Mutating a minibinder against FagA

The target is the FagA protein of Pseudomonas, modelled with this sequence: MRPRLDEPQACSDWRWLGQRIRCALAADDPRQLMRFLDDGHELVVHHGLPAWRIFEGSFQLLLDSATDCALPWHWRCLCLDHAYLPLQALRPLARDPLRRQRLLGLQRRLATLRLAPSLSFIEPEEGHTA

The starting minibinder is: MDEKLEKVVDALQKEFGLSPDNIIVAEQFGNAVRANYKLKDEDGKEYISVIFAELEKLDDGTIKIRAERATYEVSSGKVESQEVVNLYIPA

Here is the predicted structure of the unmutated complex.
């Protein structure tokens, strides 16, 4: 059984892992994407941090990574492939009209996103998800 | 690019032997700097180096830079090298 981190360390680890994802520092290890998302969930469930802020922040980090043409193409695609997970986590939290509207906007952004080519990679003509 | 960002980027380029002509992006990223470079080896293989540099101002005004660099082969996406360095530059 792994030791439970205290809140300052758990926040620091989550933020650190997010920065590694955002800058593609370990782009050969896709497991870091699920670790990041799991760490965010831990902050919410066991440390009581604001769920909407953590999950929307996670979505925005993955989407910013996917749309950053300075990152390796394969990593951008992996970030995009995982972005639906924080959106799923937001769904039960959208209990008022403003949050429902915000969630719909985020879902539409993800559903309609087309990635511009990486500065160092050639994209397929049909797109990256086909 | 502001003066602090230029000093940090210049230090990184010196440390890693990188040319400013190959820069993809250099920007401040919170209390950090990111800088990415295109590279080519002798055989014409293309790489991208990604750099993330955390900044800490020490008590004497010196800026400590903890920089991590990962270099990826473009066609495969595989990591070819990874390194961490600590640099110190004046304020």
């Amino acid at each position: 059984m792994r030791p439970r981190l205290d809140e300052p360390q758990a926040c620091s680890d989550w933020r650190w892992l997010g920065q590694r994802i955002r800058c593609a520092l370990a782009a050969d290890d896709p497991r870091q994407l699920m670790r990041f998302l799991d760490d965010g969930h831990e902050l919410v469930v066991h440390h009581g941090l604001p769920a909407w802020r953590i999950f929307e922040g996670s979505f925005q980090l993955l989407l910013d990574s996917a749309t950053d043409c300075a990152l390796p193409w394969h990593w951008r695609c992996l970030c995009l492939d995982h972005a639906y997970l924080p959106l799923q986590a937001l769904r039960p939290l959208a209990r008022d009209p403003l949050r429902r509207q915000r969630l719909l906007g985020l879902q539409r952004r993800l559903a309609t996103l087309r990635l511009a080519p990486s500065l160092s990679f050639i994209e397929p003509e049909e797109g990256h998800t086909a | 690019m502001d003066e602090k960002l230029e000093k940090v980027v210049d230090a990184l380029q010196k440390e890693f032997g990188l040319s400013p002509d190959n820069i993809i992006v250099a920007e401040q990223f919170g209390n950090a700097v990111r800088a990415n470079y295109k590279l080519k080896d002798e055989d014409g293989k293309e790489y991208i180096s990604v750099i993330f540099a955390e900044l800490e101002k020490l008590d004497d005004g010196t800026i400590k830079i903890r920089a991590e660099r990962a270099t990826y082969e473009v066609s495969s996406g595989k990591v070819e090298s990874q390194e961490v360095v600590n640099l110190y530059i004046p304020a």

Every structure and outcome here comes from computational prediction, and none from a laboratory measurement.

1. Mutating binder isoleucine 24 to proline is expected to reduce affinity. The isoleucine, in the first strand, rests against target Ala70 and Leu119, and the variant cannot be placed reliably. Proline lacks a backbone amide hydrogen and may distort the strand.

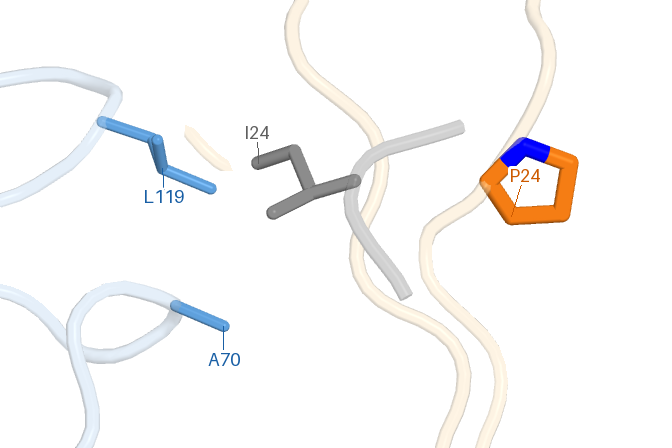
Isoleucine 24 to proline, overlaid on the earlier pose near target Ala70 and Leu119, with the old side chain gray, the new one orange and target residues blue. Throughout, dashed lines are the polar contacts of just the one model drawn; the text counts only contacts that most of the models share.

2. Changing arginine 34 to asparagine, in the binder's second strand, is predicted to be very damaging. The arginine touches target Cys23 and forms a salt bridge with Asp68, despite the nearby positive charge of target Arg22. Asparagine gives no dependable pose, perhaps for want of that bridge.

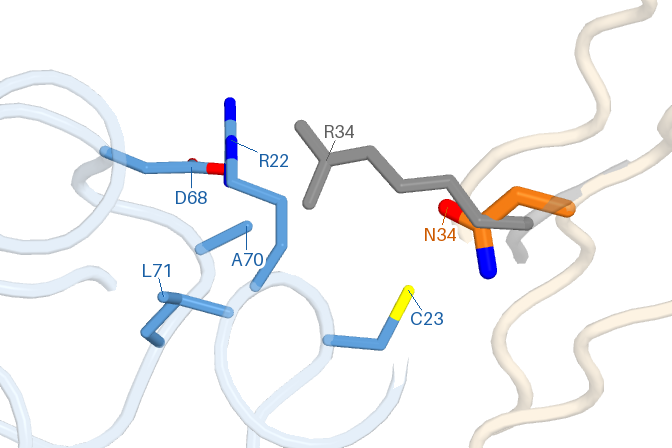
Arginine 34 to asparagine, near target Arg22, Cys23 and Asp68.

3. With the mutation of phenylalanine 52 to serine, the design is predicted to bind far worse. The third-strand ring lies against target Gln19, Cys23 and Leu25. A small, polar serine probably cannot cover this patch, and the variant's placement is uncertain.

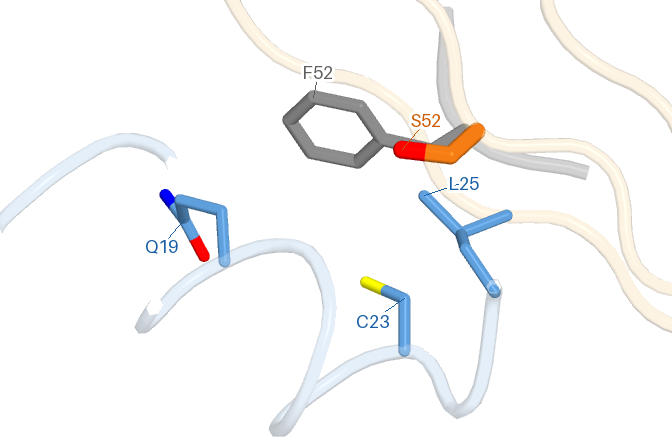
Phenylalanine 52 to serine, overlaid on the earlier pose near target Gln19, Cys23 and Leu25.

4. This round changes binder arginine 34 to glutamine, and a much weaker binder is expected. No reliable complex emerges. Glutamine is longer than asparagine but equally neutral, which suggests that the charge pairing with target Asp68 matters.

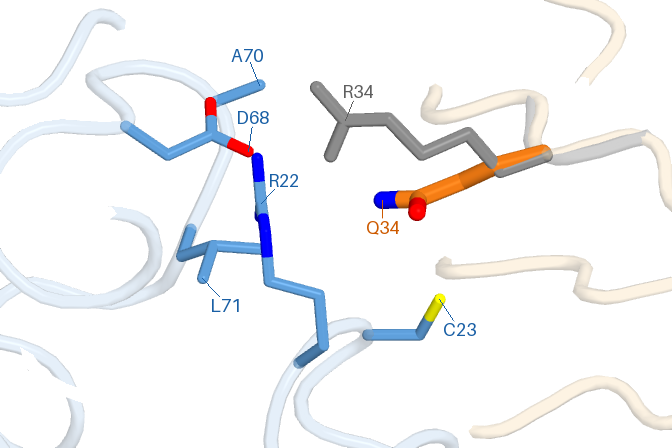
Arginine 34 to glutamine, overlaid on the earlier pose near target Arg22, Cys23 and Asp68.

5. Mutating tyrosine 72 to glutamine, in the binder's fourth strand, is expected to enhance affinity. Tyrosine hydrogen-bonds to the target backbone from Ala24 through Ala27, whereas glutamine bonds only at Ala24 and Leu25. The binder shifts, giving up contacts with target Ala70 and Leu119 while its Phe52, Arg66 and Glu68 engage target Trp16. The gain may come from this new seating, and the variant becomes the running best.

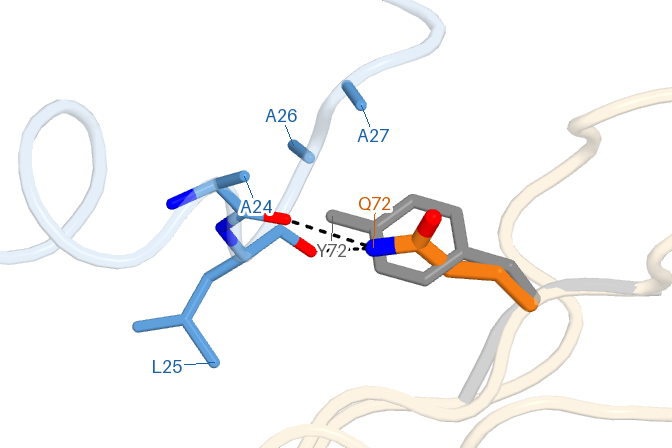
Tyrosine 72 to glutamine, with the old binder overlaid on the new pose near target Ala24 through Ala27.

6. Changing binder alanine 70 to histidine is predicted to weaken binding greatly. The fourth-strand alanine touches target Leu25, and histidine adds packing and a backbone hydrogen bond at target Ala26. However, binder Arg66 loses its packing and Glu68 its hydrogen bond with target Trp16, so the added bulk may unseat the binder.

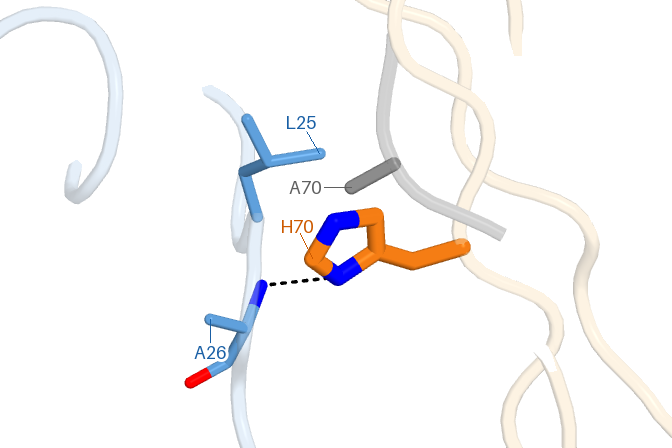
Alanine 70 to histidine, near target Leu25 and Ala26.

7. The mutation of binder valine 50 to methionine is predicted to be tolerated, with little change in affinity. This third-strand position trades target Leu25 for Ala24 and Phe121, apparently an even exchange of nonpolar contacts. The running best keeps valine.

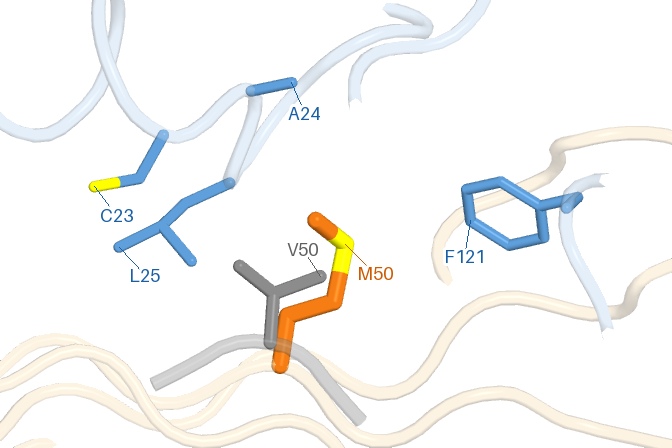
Valine 50 to methionine, near target Ala24, Leu25 and Phe121.

8. A far weaker binder is expected when the mutation is phenylalanine 29 to aspartate. The first-strand ring only grazes target Gln19 and Cys23, and aspartate makes no lasting contact. So small a loss does not explain the size of the effect.

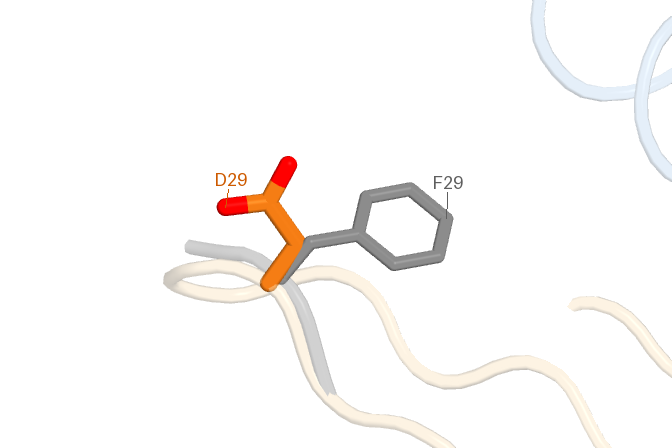
Phenylalanine 29 to aspartate, with the old binder overlaid on the new pose and no target residue close enough to draw.

9. Changing glutamine 82 to tyrosine, in the binder's fifth strand, leaves predicted affinity about the same. Either side chain merely brushes target Arg20 and Leu25. The binder moves, losing target Trp16 but gaining Ala70, Leu119 and Arg22, which may compensate. Glutamine is retained.

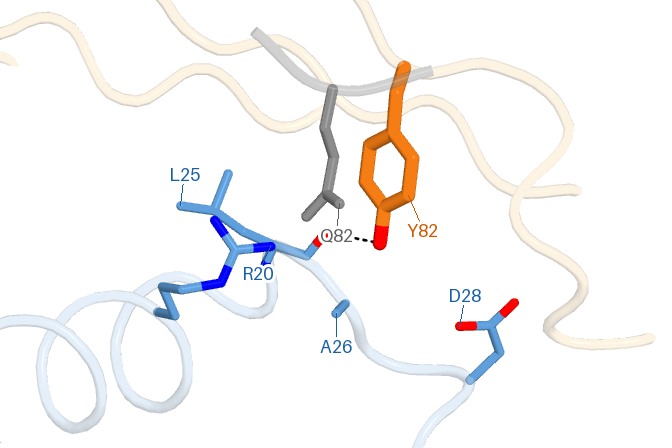
Glutamine 82 to tyrosine, near target Arg20, Leu25, Ala26 and Asp28.

10. Mutating binder arginine 34 to alanine is expected to reduce affinity sharply. A methyl group cannot form the salt bridge to target Asp68, and the pose is again unresolved. Neutral replacements of different sizes fare alike, pointing to a need for arginine's charge, perhaps together with its reach.

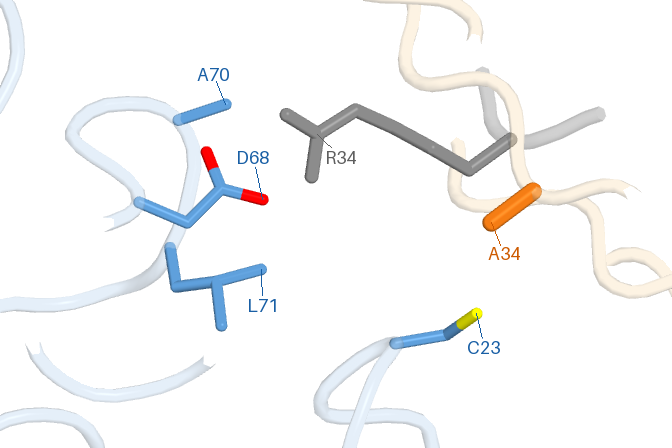
Arginine 34 to alanine, near target Cys23, Asp68, Ala70 and Leu71.

11. With the change of valine 25 to proline, the design is predicted to bind much worse. Valine's contact with target Ala70 disappears, although binder Phe29 and Phe52 gain packing. As at neighbouring position 24, proline may disturb the first strand.

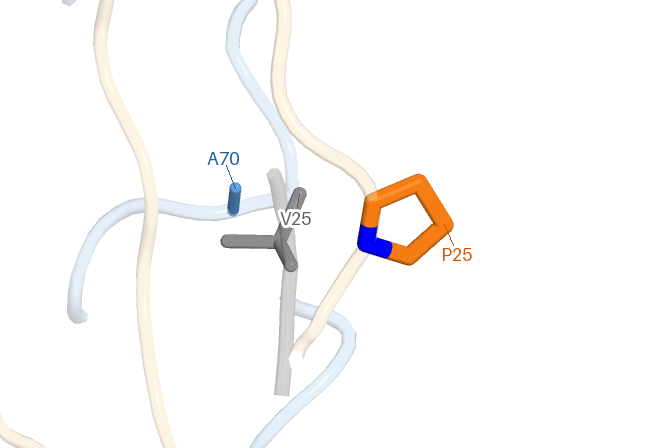
Valine 25 to proline, near target Ala70.

12. This round changes binder alanine 70 to isoleucine, which is predicted to be highly damaging. Alanine fits against target Leu25, while the isoleucine variant has no trustworthy placement. Since polar histidine and nonpolar isoleucine both do poorly, size is the likely limit.

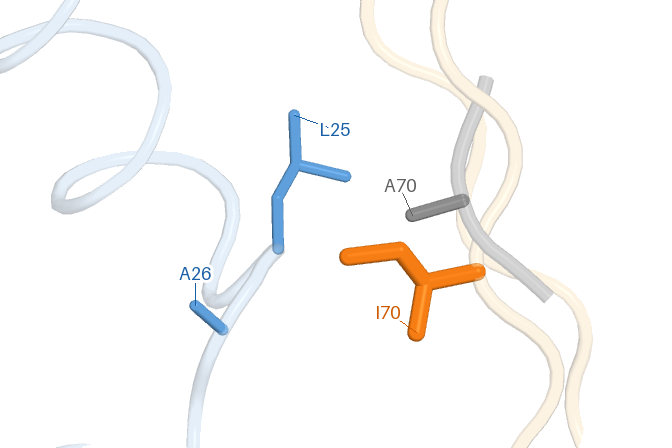
Alanine 70 to isoleucine, near target Leu25 and Ala26.

13. Changing asparagine 36 to methionine is expected to give a stronger binder. The second-strand asparagine hardly reaches target Ala70, whereas methionine settles against it, probably because a longer, nonpolar side chain suits that surface. Binder Ile24 also gains target Phe121, and binder Val74 gains Glu123, though binder Glu46 nears the like-charged target Glu125. Met36 joins Gln72 in the running best.

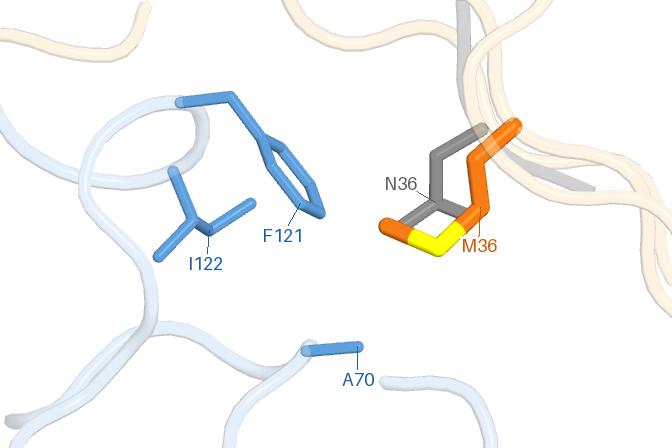
Asparagine 36 to methionine, near target Ala70, Phe121 and Ile122.

14. Mutating glycine 77 to arginine, in a binder loop, is predicted to be advantageous. Glycine scarcely meets the target. Arginine lies against target Pro72 and His74, hydrogen-bonds to the backbone of Ile122 and forms a salt bridge with Glu123, so both length and charge seem useful. Binder Val25 and Met36 also come to rest on target Phe121. Arg77 is carried forward.

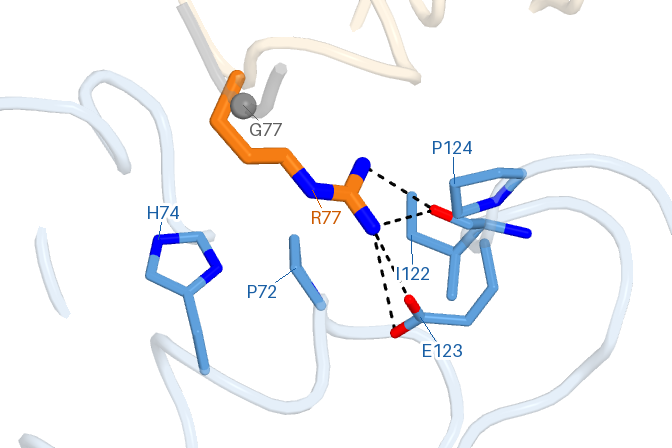
Glycine 77 to arginine, near target Pro72, His74, Ile122 and Glu123.

15. The change of binder arginine 66 to lysine is expected to reduce affinity greatly. Both fourth-strand side chains are positive and touch target Trp16, but binder Val25, Met36 and Lys38 lose their contacts with target Phe121. Arginine's flat guanidinium group may hold the binder at a better angle, although the local contacts do not show why.

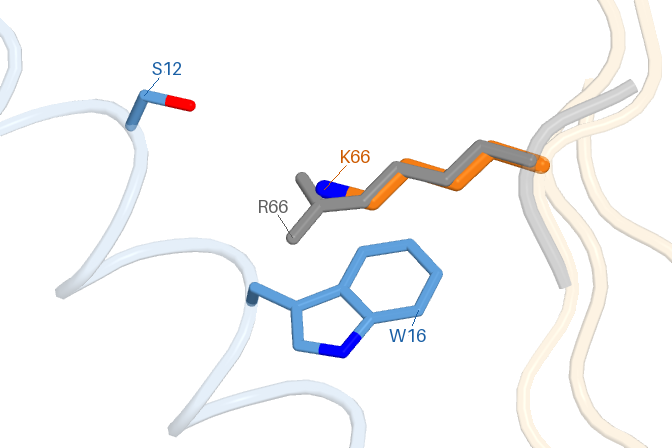
Arginine 66 to lysine, near target Ser12 and Trp16.

16. Mutating phenylalanine 52 to leucine gives a design predicted to bind worse. Leucine keeps target Trp16 and Gln19 and exchanges Cys23 for Arg20 and Leu25. Elsewhere, binder Val25 and Lys38 lose contacts with target Phe121, and binder Gln72 loses its hydrogen bond to target Ala24. The ring's shape appears to matter as well as its hydrophobicity.

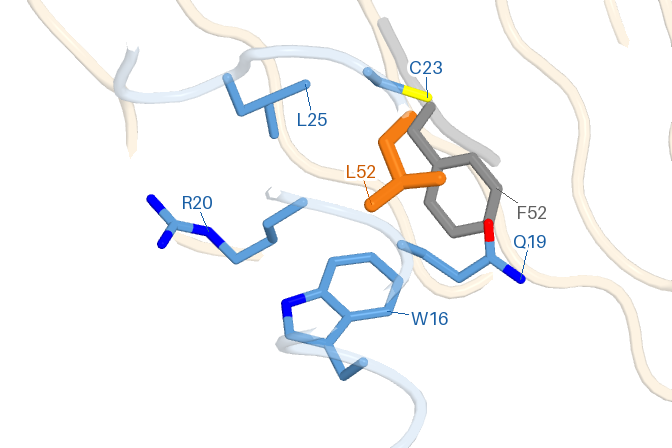
Phenylalanine 52 to leucine, near target Trp16, Gln19, Arg20, Cys23 and Leu25.

17. A much weaker binder is expected from changing methionine 36 to lysine. Lysine hydrogen-bonds to the backbone of target Ala70, but binder positions 24, 25 and 36 all lose their packing against target Phe121. New contacts from binder Val74 and Arg77 do not compensate. A charge probably suits this nonpolar cluster poorly.

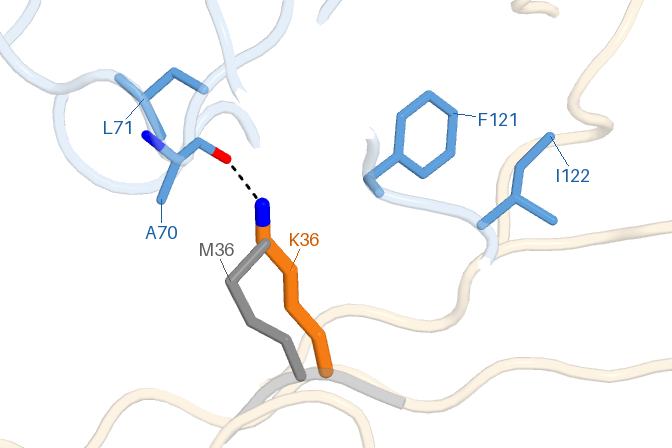
Methionine 36 to lysine, near target Ala70, Leu71, Phe121 and Ile122.

18. Changing binder glutamate 68 to methionine is predicted to be damaging. The fourth-strand glutamate hydrogen-bonds to target Trp16 and forms a salt bridge with Arg20, whereas methionine only lies against them and Leu25. Binder Gln82 gains a hydrogen bond to target Arg20, and binder Lys38 loses its bond to Phe121. Packing alone apparently cannot replace the carboxylate.

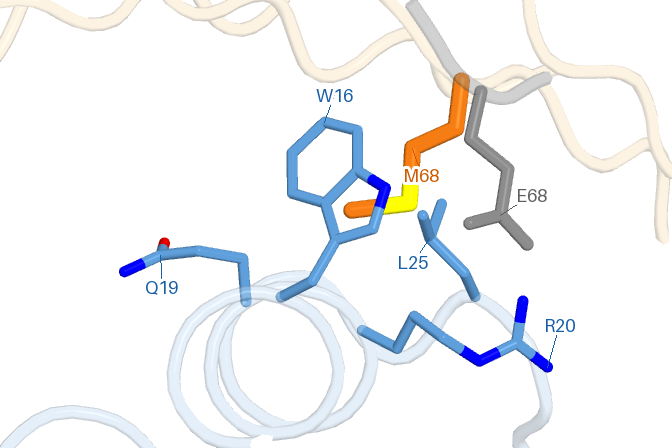
Glutamate 68 to methionine, near target Trp16, Arg20 and Leu25.

The overall best design combines tyrosine 72 to glutamine, asparagine 36 to methionine and glycine 77 to arginine. Its interface is modelled with confidence, and it is predicted to bind far better than the starting design.

Its sequence is: MDEKLEKVVDALQKEFGLSPDNIIVAEQFGNAVRAMYKLKDEDGKEYISVIFAELEKLDDGTIKIRAERATQEVSSRKVESQEVVNLYIPA

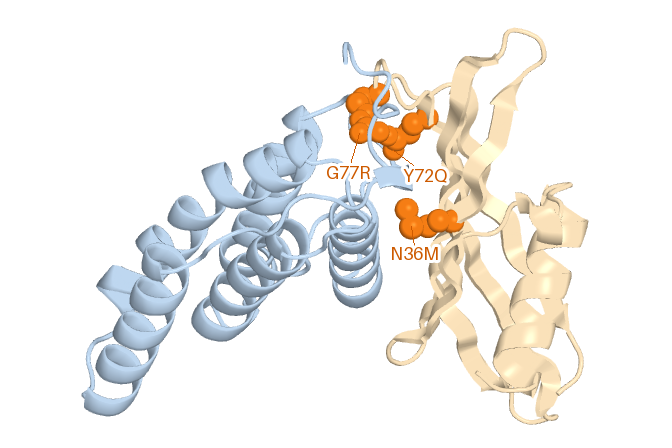
The whole final complex, with the target pale blue, the binder pale orange and the side chains that differ from the start as orange spheres.

Against FagA, the predictions favor a binder whose strands engage both the helix bearing target Trp16 and the region around target Phe121. At the first site, they favor an aromatic ring at binder position 52, arginine at 66 against Trp16, and glutamate at 68 to bond with Trp16 and Arg20. At the second, they favor nonpolar side chains, with binder Met36 joining Ile24 and Val25 around Phe121. Arginines at binder positions 34 and 77 pair with target Asp68 and Glu123 respectively, and glutamine at 72 bonds to the backbone of target Ala24.

The predictions disfavor proline at binder positions 24 and 25, neutral residues at 34, lysine at 36 or 66, and bulk at 70, where alanine fits against target Leu25. They also prefer phenylalanine to aspartate at binder position 29, for reasons the contacts leave open. Methionine at 50 and tyrosine at 82 are tolerated but bring no predicted gain.